The site on this bacterial DUF4365 domain-containing protein posed a mixed chemical problem. It offered a strand whose backbone could take a hydrogen-bonding partner, a patch of aromatic side chains, and loops rich in basic and polar residues. A small binder had to suit these different surfaces with one fold.

Target sequence: MKNLKQKAGHYEIQGETIAKFEFFDHGFNPYSRYLDIEKIDLILRRRQGQQVQYIEVQVKYGTLFNCGSKWEQLNFDLTSWRFFSLEEFSRPVSKDLFLAYVLSHPSGYKGDIFIFPVKVFQKLILASTRVQTKKGPKARMNISHCILDDRWYLRKQNGFTELTKETVLDVTKYRRNFGLKP

Starting minibinder, 66 residues: MKIFKLDMDDDDIEAMEELAAAYFRNGGDIDDPEVRPMLERLARRIFGDNPTEAQMQKIVAVVQNG

This is the structural model for those sequences.
Amino acid sequence: MKNLKQKAGHYEIQGETIAKFEFFDHGFNPYSRYLDIEKIDLILRRRQGQQVQYIEVQVKYGTLFNCGSKWEQLNFDLTSWRFFSLEEFSRPVSKDLFLAYVLSHPSGYKGDIFIFPVKVFQKLILASTRVQTKKGPKARMNISHCILDDRWYLRKQNGFTELTKETVLDVTKYRRNFGLKP
Amino acid sequence: MKIFKLDMDDDDIEAMEELAAAYFRNGGDIDDPEVRPMLERLARRIFGDNPTEAQMQKIVAVVQNG
């Protein structure tokens, strides 16, 4: 019936709320557009010198889990695991569009928000495992925390022991990227 | 890049995300008593009432191996 849809809607509201508070705490005035935006959840306004900056943000929510597999535990303590639509993220985007990916532990949110330029997120989608479904291709995305170097990685595959360009992409600079760096 | 093919609709995708969450929550053990029934239910939705172990392993590959 609808318990999964109601549950998913709850997490989307939670993610948007967390993102608003985080952006507010970092010098933005976040606005939700009520009538216009099914893909853009927030418009951020910030004065930067004499200019006003407007940034559009899409918000996604996911859950962090303790890593369970022995091979994962060699490098990682935490991972996320979520599908994203390649079709949704294949469209041309403006350079001012960002994606805030809010990752929450089962015990609560602990500051793990990733702010990507959408073009970067599109690259992460393309580097992720692909699953073809009835509704088109999906990316299975894993963002994991490495305990040895305190860095965060997109996993390009599973079943590895070494962190290389072939197995991971370092996404640490996007964690708490309130500077909106490219 | 690995590409998997599974005949899933959006409800099946959500079920697979729940399966993955249970898998990780239970020590990465696909045979865990909480996890295995979820795998079997999803396999029945995708492959029909009597999924083979090979068919179930296609789902497991997406959860475990990327």

Every structure and binding change described here came from computational modelling, and none was measured.

In the starting model, the binder's N-terminal strand paired with target R130 and Q132. Its first helix lay across target F65, W81 and F83, and its C-terminal end reached target R140 and N158. Each candidate added one or two mutations to the incumbent, the best design so far, and was compared with it.

## Candidate 1: A21L

A21, in the binder's first helix, rested against target F65. The A21L variant's predicted affinity for the target fell sharply, and the starting design stayed the incumbent. No reliable bound arrangement emerged. The likely explanation was lack of room, since alanine lets a helix approach an aromatic ring more closely than leucine can.

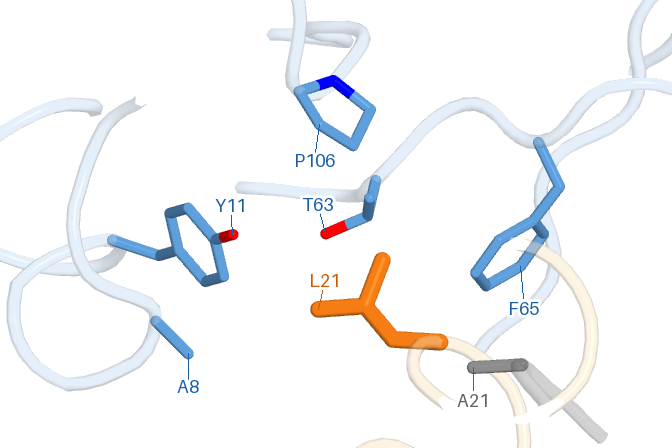
A21L near target Y11, T63 and F65, with the old side chain in gray, the new one in orange and target residues in blue. Throughout, dashed lines are the polar contacts of just the one model drawn; a bond that most other predictions lack is treated as absent in the text.

## Candidate 2: F4L+D7G

Binder F4 lay against target T129 and V131 while its backbone paired with R130 and Q132. Binder D7, in the following loop, touched target K134. With both replaced, modelled binding became much worse, and the pair was dropped.

The model could not place this variant with confidence. Leucine may have covered the strand less well than a ring, or glycine may have loosened the loop, but the effects could not be separated.

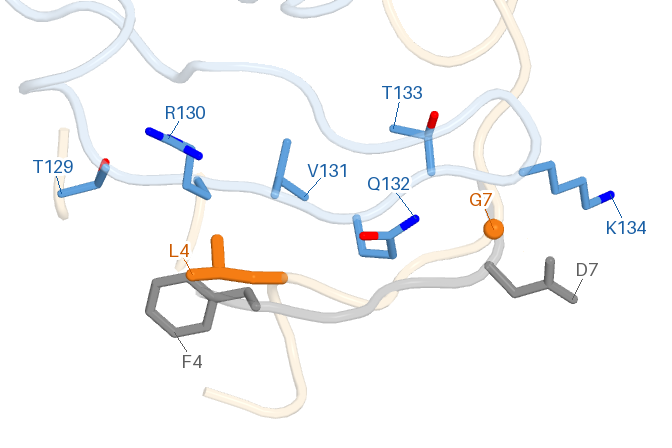
F4L+D7G along the target segment from T129 to K134.

## Candidate 3: N65D

N65, in the binder's tail, only grazed target R140 and N158. In terms of predicted binding, N65D was a large improvement, and it became the incumbent.

D65 settled against target N158, and elsewhere binder D10 gained contact with target K135. A negative charge plausibly suited the neighbourhood of target R140 and R155, although the modest contact changes did not fully explain so large a gain.

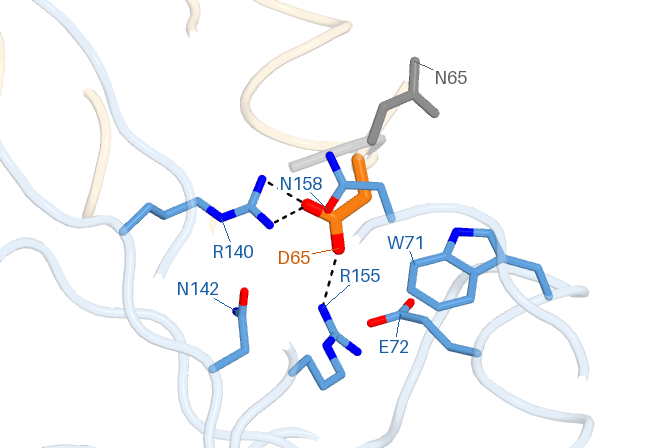
N65D among target R140, N142, R155 and N158.

## Candidate 4: D7L

This mutation replaced the binder aspartate beside target K134 with leucine. The computed change in binding was a large decrease, so D7 stayed.

No dependable complex was obtained. Aspartate can complement a nearby lysine and stabilize a turn, and leucine does neither well. Both candidates that removed D7 fared badly, consistent with a need for its charge or its shape.

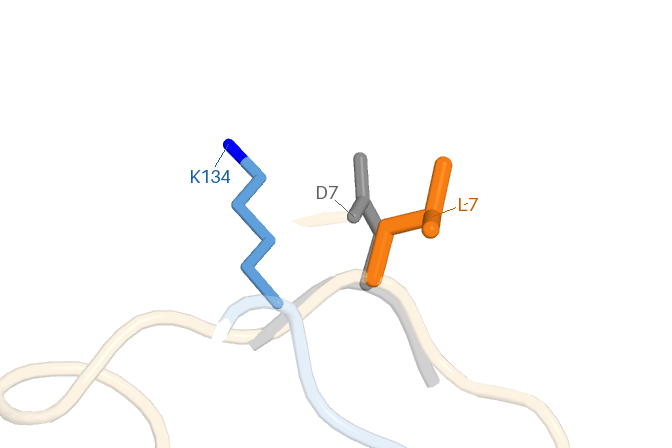
D7L next to target K134.

## Candidate 5: E17K

Binder E17, in the first helix, lay against target W81, R82 and F83 and hydrogen-bonded to the F83 backbone. The E17K variant's expected affinity dropped steeply, and it was set aside.

Its position on the target became uncertain. A carboxylate can accept a hydrogen bond from a backbone NH, which lysine cannot, and the swap also brought positive charge near target R82. Either could have destabilized the complex.

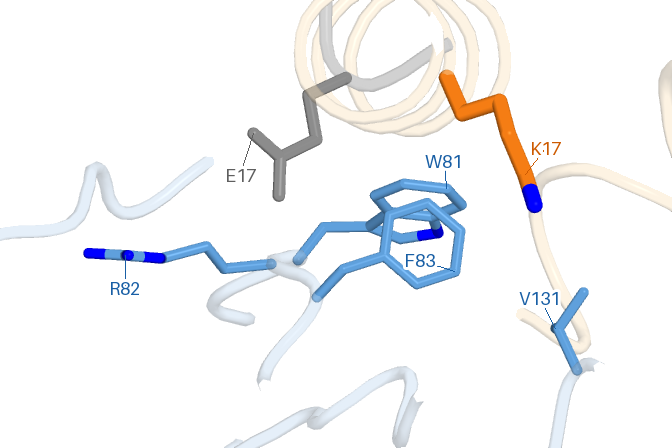
E17K, laid onto the earlier design's pose, with target W81, R82 and F83.

## Candidate 6: E17I+D65L

Here two binder acids became hydrophobic: E17, bonded to the target F83 backbone, and D65, which touched target N158. The predicted consequence was much weaker binding, and neither mutation was kept.

Again there was no trustworthy pose. Isoleucine, like lysine, could not replace the glutamate's hydrogen bond, which would fit both results at position 17. Leucine at 65 may also have contributed.

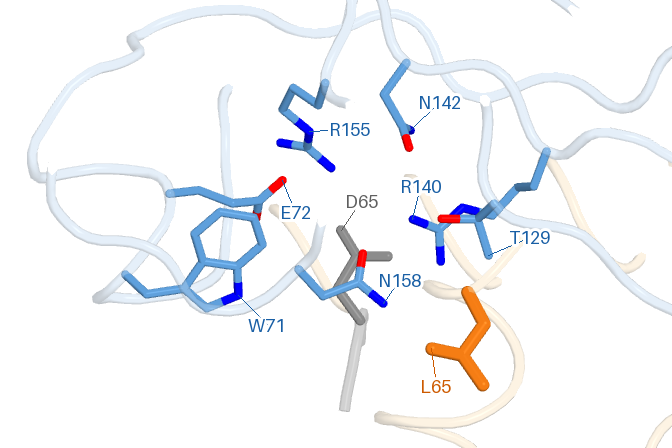
D65L from this candidate, laid onto the earlier design's pose, near target R140, R155 and N158.

## Candidate 7: V63L

V63, in the binder's third helix, made only marginal contact with target W81. For modelled binding, V63L was a step backward, and valine remained.

L63 did pack against W81, and its backbone bonded to target N158. Binder F24 gained contacts with target G68 and E72 but left T79, while binder E17 and V62 lost their packing on W81. The longer side chain apparently won its place by displacing its neighbours.

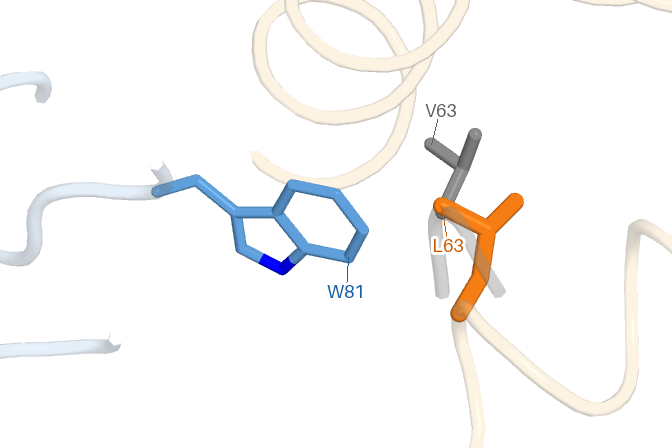
V63L beside target W81.

## Candidate 8: M1P

The binder's first residue, M1, leaned on target R130. The predicted change in binding with proline there was essentially nil, and the incumbent stood.

P1 merely brushed target L126 through T129 and K156. Giving up the methionine contact had no evident cost, suggesting that it contributed little.

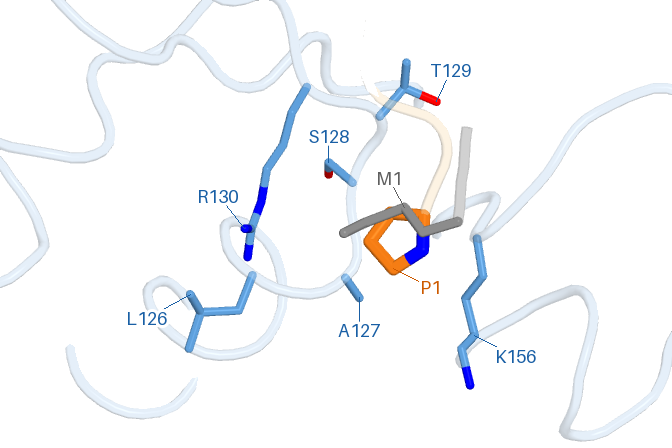
M1P near target L126 to R130 and K156.

## Candidate 9: M16F

Binder M16, in the first helix, sat against target W81 and F83. The M16F variant's computed affinity decreased greatly, so methionine was retained.

F16 touched the same residues, but binder V62 lost its contact with W81. A flexible methionine can mould itself around aromatic rings, whereas the rigid phenyl group probably disturbed the surrounding fit.

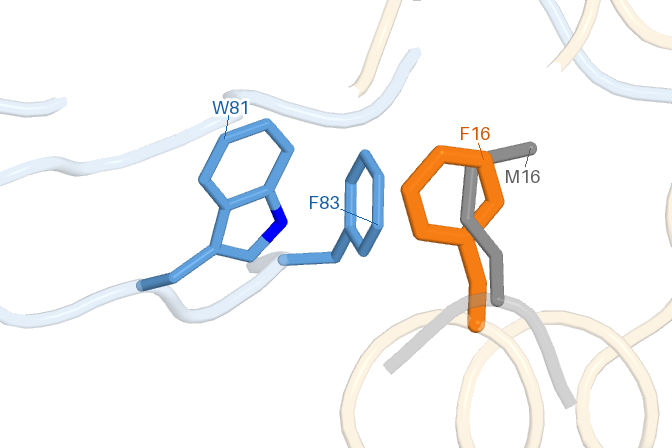
M16F with target W81 and F83.

## Candidate 10: A20I

One helical turn further on, binder A20 faced target W81. Isoleucine here was predicted to worsen binding severely and was not carried forward.

The model found no convincing way to dock the variant. The probable cause was extra bulk where the helix passed close to the tryptophan.

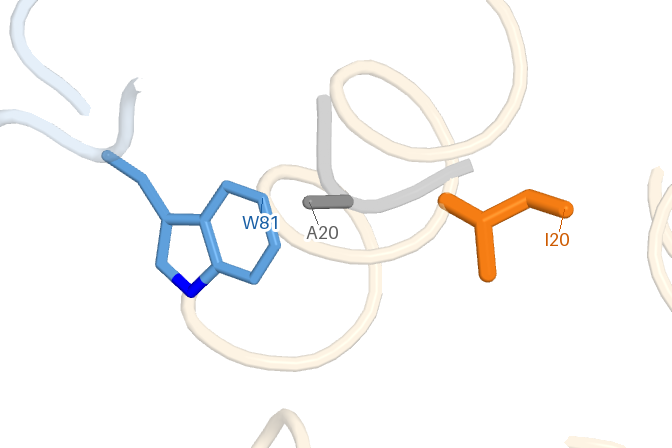
A20I, laid onto the earlier design's pose, facing target W81.

## Candidate 11: F4Y+I13V

Binder F4 covered target T129 and V131, and binder I13, in the first helix, touched target F83 and T133. In predicted binding, F4Y+I13V improved on the incumbent and replaced it.

Y4 preserved the packing and backbone pairing of phenylalanine. V13 kept F83 but no longer reached T133, and the backbone of binder Q64 gained a hydrogen bond to target S69. The smaller residue may have helped the helix settle, but neither mutation could be credited individually.

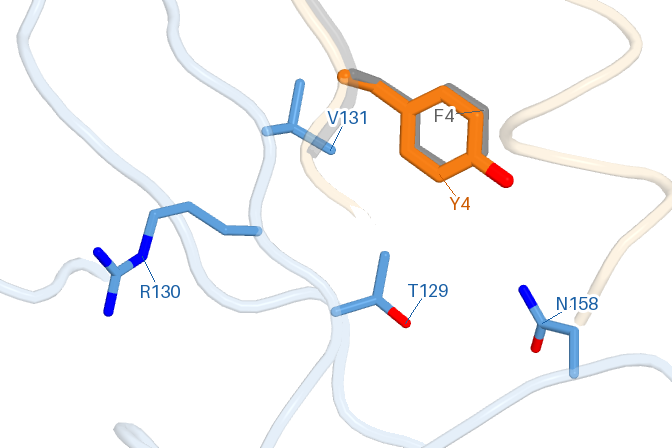
F4Y from this candidate, with target T129, R130, V131 and N158.

## Candidate 12: I3L+F24V

Binder I3 packed against target R130 from the strand, and binder F24 spanned target F65, T79 and W81 from the first helix. The modelled binding change was a large loss, and both mutations were discarded.

No credible bound structure resulted. Valine seemed too short to span that aromatic patch, though leucine's weaker preference for strands could have mattered too.

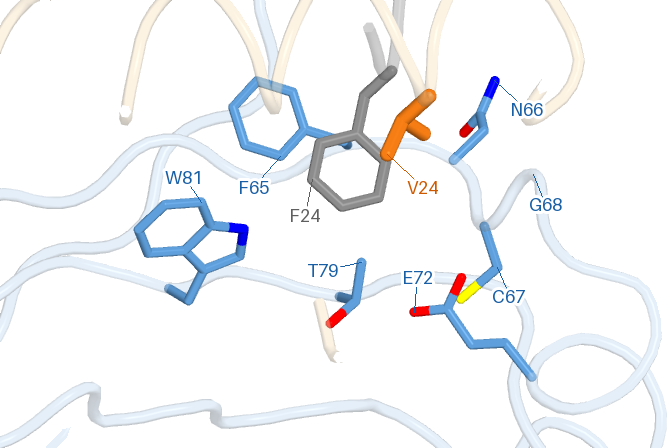
F24V from this candidate, near target F65, T79 and W81.

## Candidate 13: M1P

The methionine on target R130 was again changed to proline, now in an incumbent carrying F4Y+I13V. The variant's predicted affinity increased, and it took over as incumbent.

P1 still only skimmed target L126 through T129 and K156. At the other terminus, binder D65 gained packing and a salt bridge with target R140, while backbone bonds from binder Q64 to target S69 and binder G66 to target R155 disappeared. Any benefit looked indirect and, given the earlier neutral result, dependent on context.

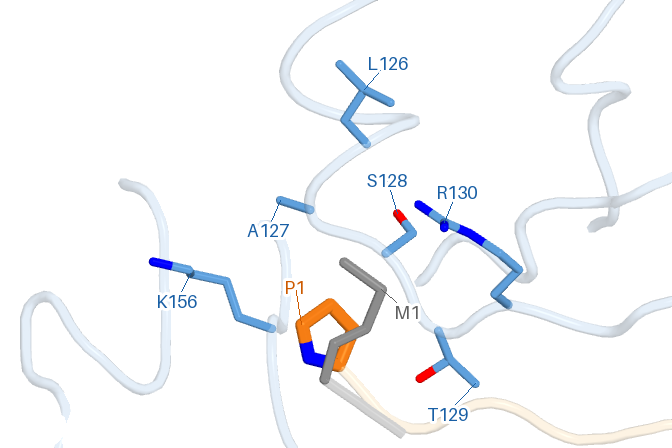
M1P beside target L126 to R130 and K156.

## Candidate 14: V62L

Binder V62, in the third helix, touched target V131, and its backbone bonded to target R140. Computed binding held about steady with leucine, and V62 stayed.

L62 kept both interactions. Binder Q64 regained its bond to target S69, but binder V63 lost its backbone bond to target W81, and binder D65 lost its packing on target R140 and its hydrogen bond to N158. The extra carbon seemed to rearrange the tail without net benefit.

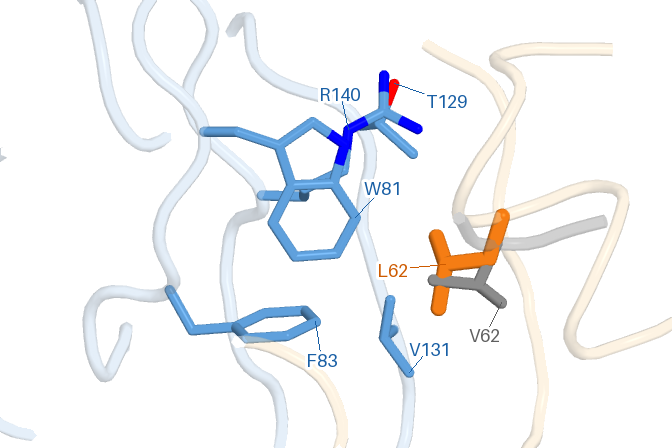
V62L among target W81, V131 and R140.

## Candidate 15: Q64L+D65G

Binder Q64 had no persistent target contact by this point. Binder D65 packed against target R140 and N158, formed salt bridges with R140 and R155, and hydrogen-bonded to N158. In terms of expected binding, Q64L+D65G was a step forward and became the incumbent.

The L64 backbone bonded to target N158, the G65 backbone bonded to R140 and N158, and binder V63 gained packing on target W81. The acid at 65 was therefore dispensable in this setting. Glycine's flexibility may have let the main chain approach more closely, though leucine's share was not isolated.

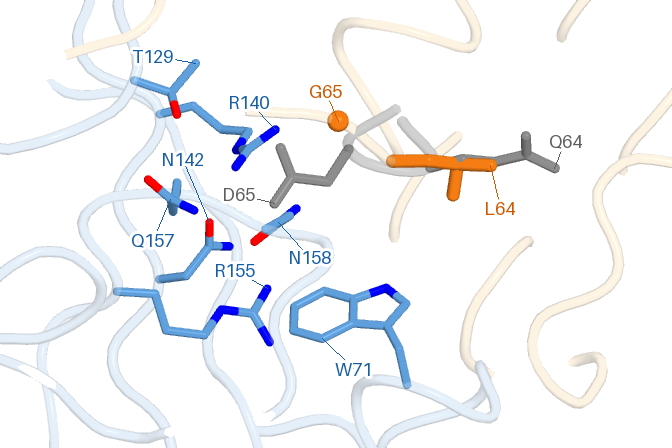
Q64L+D65G near target R140, R155 and N158.

## Candidate 16: F24N+L64I

Binder F24 lay across target F65, T79 and W81, while binder L64 reached target N158 through its backbone. Predicted binding worsened with this pair, which was not kept.

N24 exchanged the ring's packing for a hydrogen bond to the target G68 backbone. I64 retained the N158 bond and binder G66 gained one to target T129, but binder V63 lost its hold on target W81. Losing the ring was the likelier cause, as with F24V, although neither mutation at 24 was tested alone.

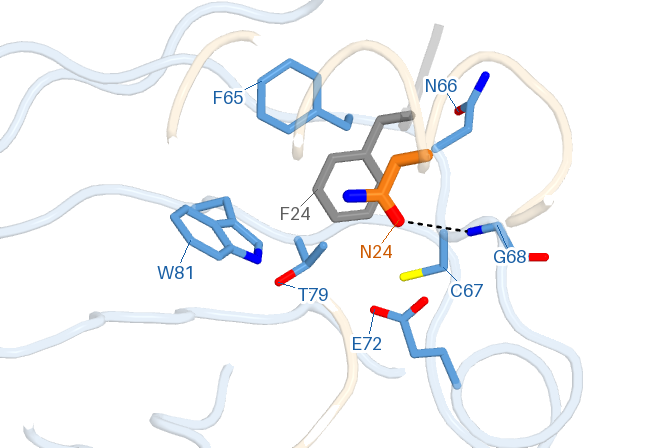
F24N from this candidate, with target F65, G68, T79 and W81.

## Candidate 17: A20M

The binder alanine facing target W81 was replaced with methionine. The computed binding change was a steep decline, so alanine remained.

M20 touched W81, but binder M16 and E17 lost their packing on it, and binder V63 lost its backbone bond to it. Since branched isoleucine and flexible methionine both fared poorly, size was the most plausible problem.

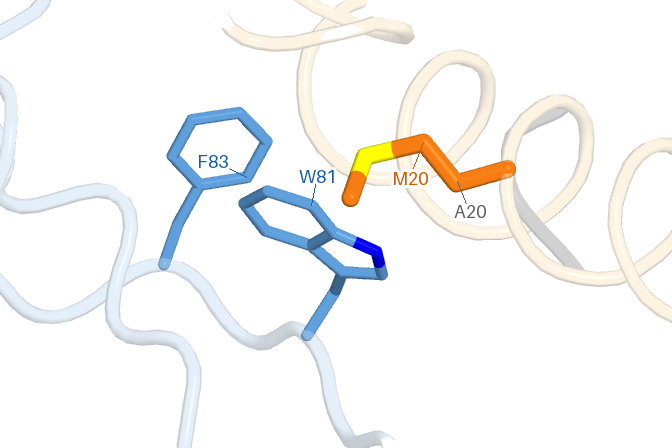
A20M with target W81 and F83.

## Candidate 18: Y4F

Binder Y4 covered target T129 and V131 and paired with the R130 and Q132 backbone. The Y4F variant's predicted affinity was maintained, and the incumbent kept its tyrosine.

F4 made the same contacts, so the hydroxyl appeared to add little. This hinted that I13V had driven the gain in candidate 11, though the background had since changed.

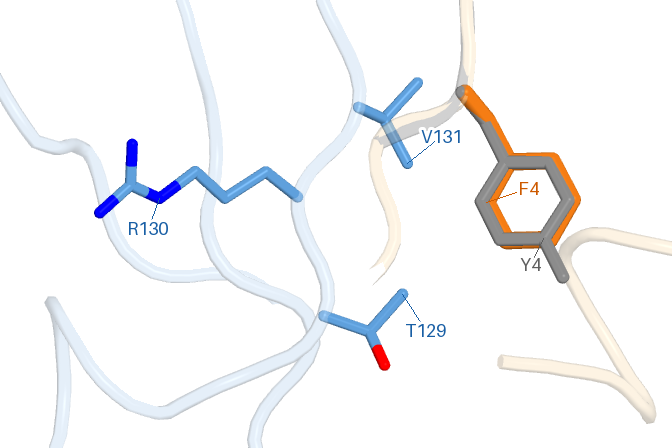
Y4F against target T129, R130 and V131.

## The resulting design

The best design overall was candidate 15, which differed from the start by M1P+F4Y+I13V+Q64L+N65G. Its interface was modelled with confidence, and its predicted binding was far better than the starting design's.

Final sequence: PKIYKLDMDDDDVEAMEELAAAYFRNGGDIDDPEVRPMLERLARRIFGDNPTEAQMQKIVAVVLGG

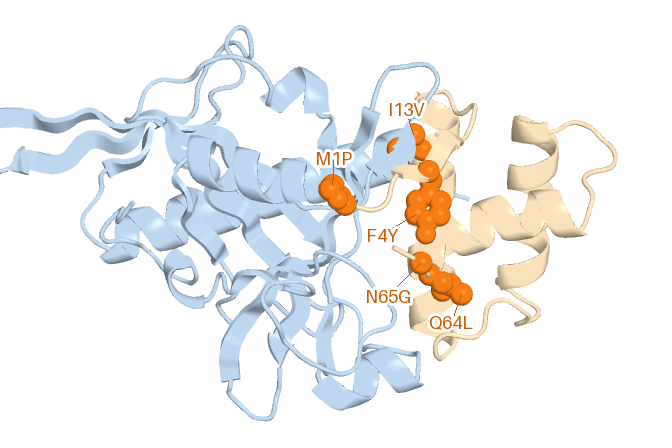
The whole final complex, with the target in pale blue, the binder in pale orange and side chains that differ from the start as orange spheres.

## What this target favored

The predictions favored a binder strand paired with the target backbone from R130 to K134, with phenylalanine or tyrosine at binder position 4 over target T129 and V131. Aspartate was preferred at position 7 beside target K134, and binder D10 kept a salt bridge to target K138.

On the aromatic patch of target F65, W81 and F83, they favored valine at binder position 13, flexible methionine at 16, glutamate at 17 to bond to the target backbone, alanines at 20 and 21, and probably an aromatic ring at 24. At the C-terminal end, valine at 63 followed by leucine and glycine scored best, with backbone hydrogen bonds to target W81, R140 and N158.

The main thing the predictions argued against was added bulk at binder positions 16, 20, 21 and 63, where a larger side chain either cost its neighbours their contacts or left no reliable pose. They also disfavored replacing D7 or E17 and stripping the ring from position 4 or 24, although the evidence on those rings came only from paired mutations.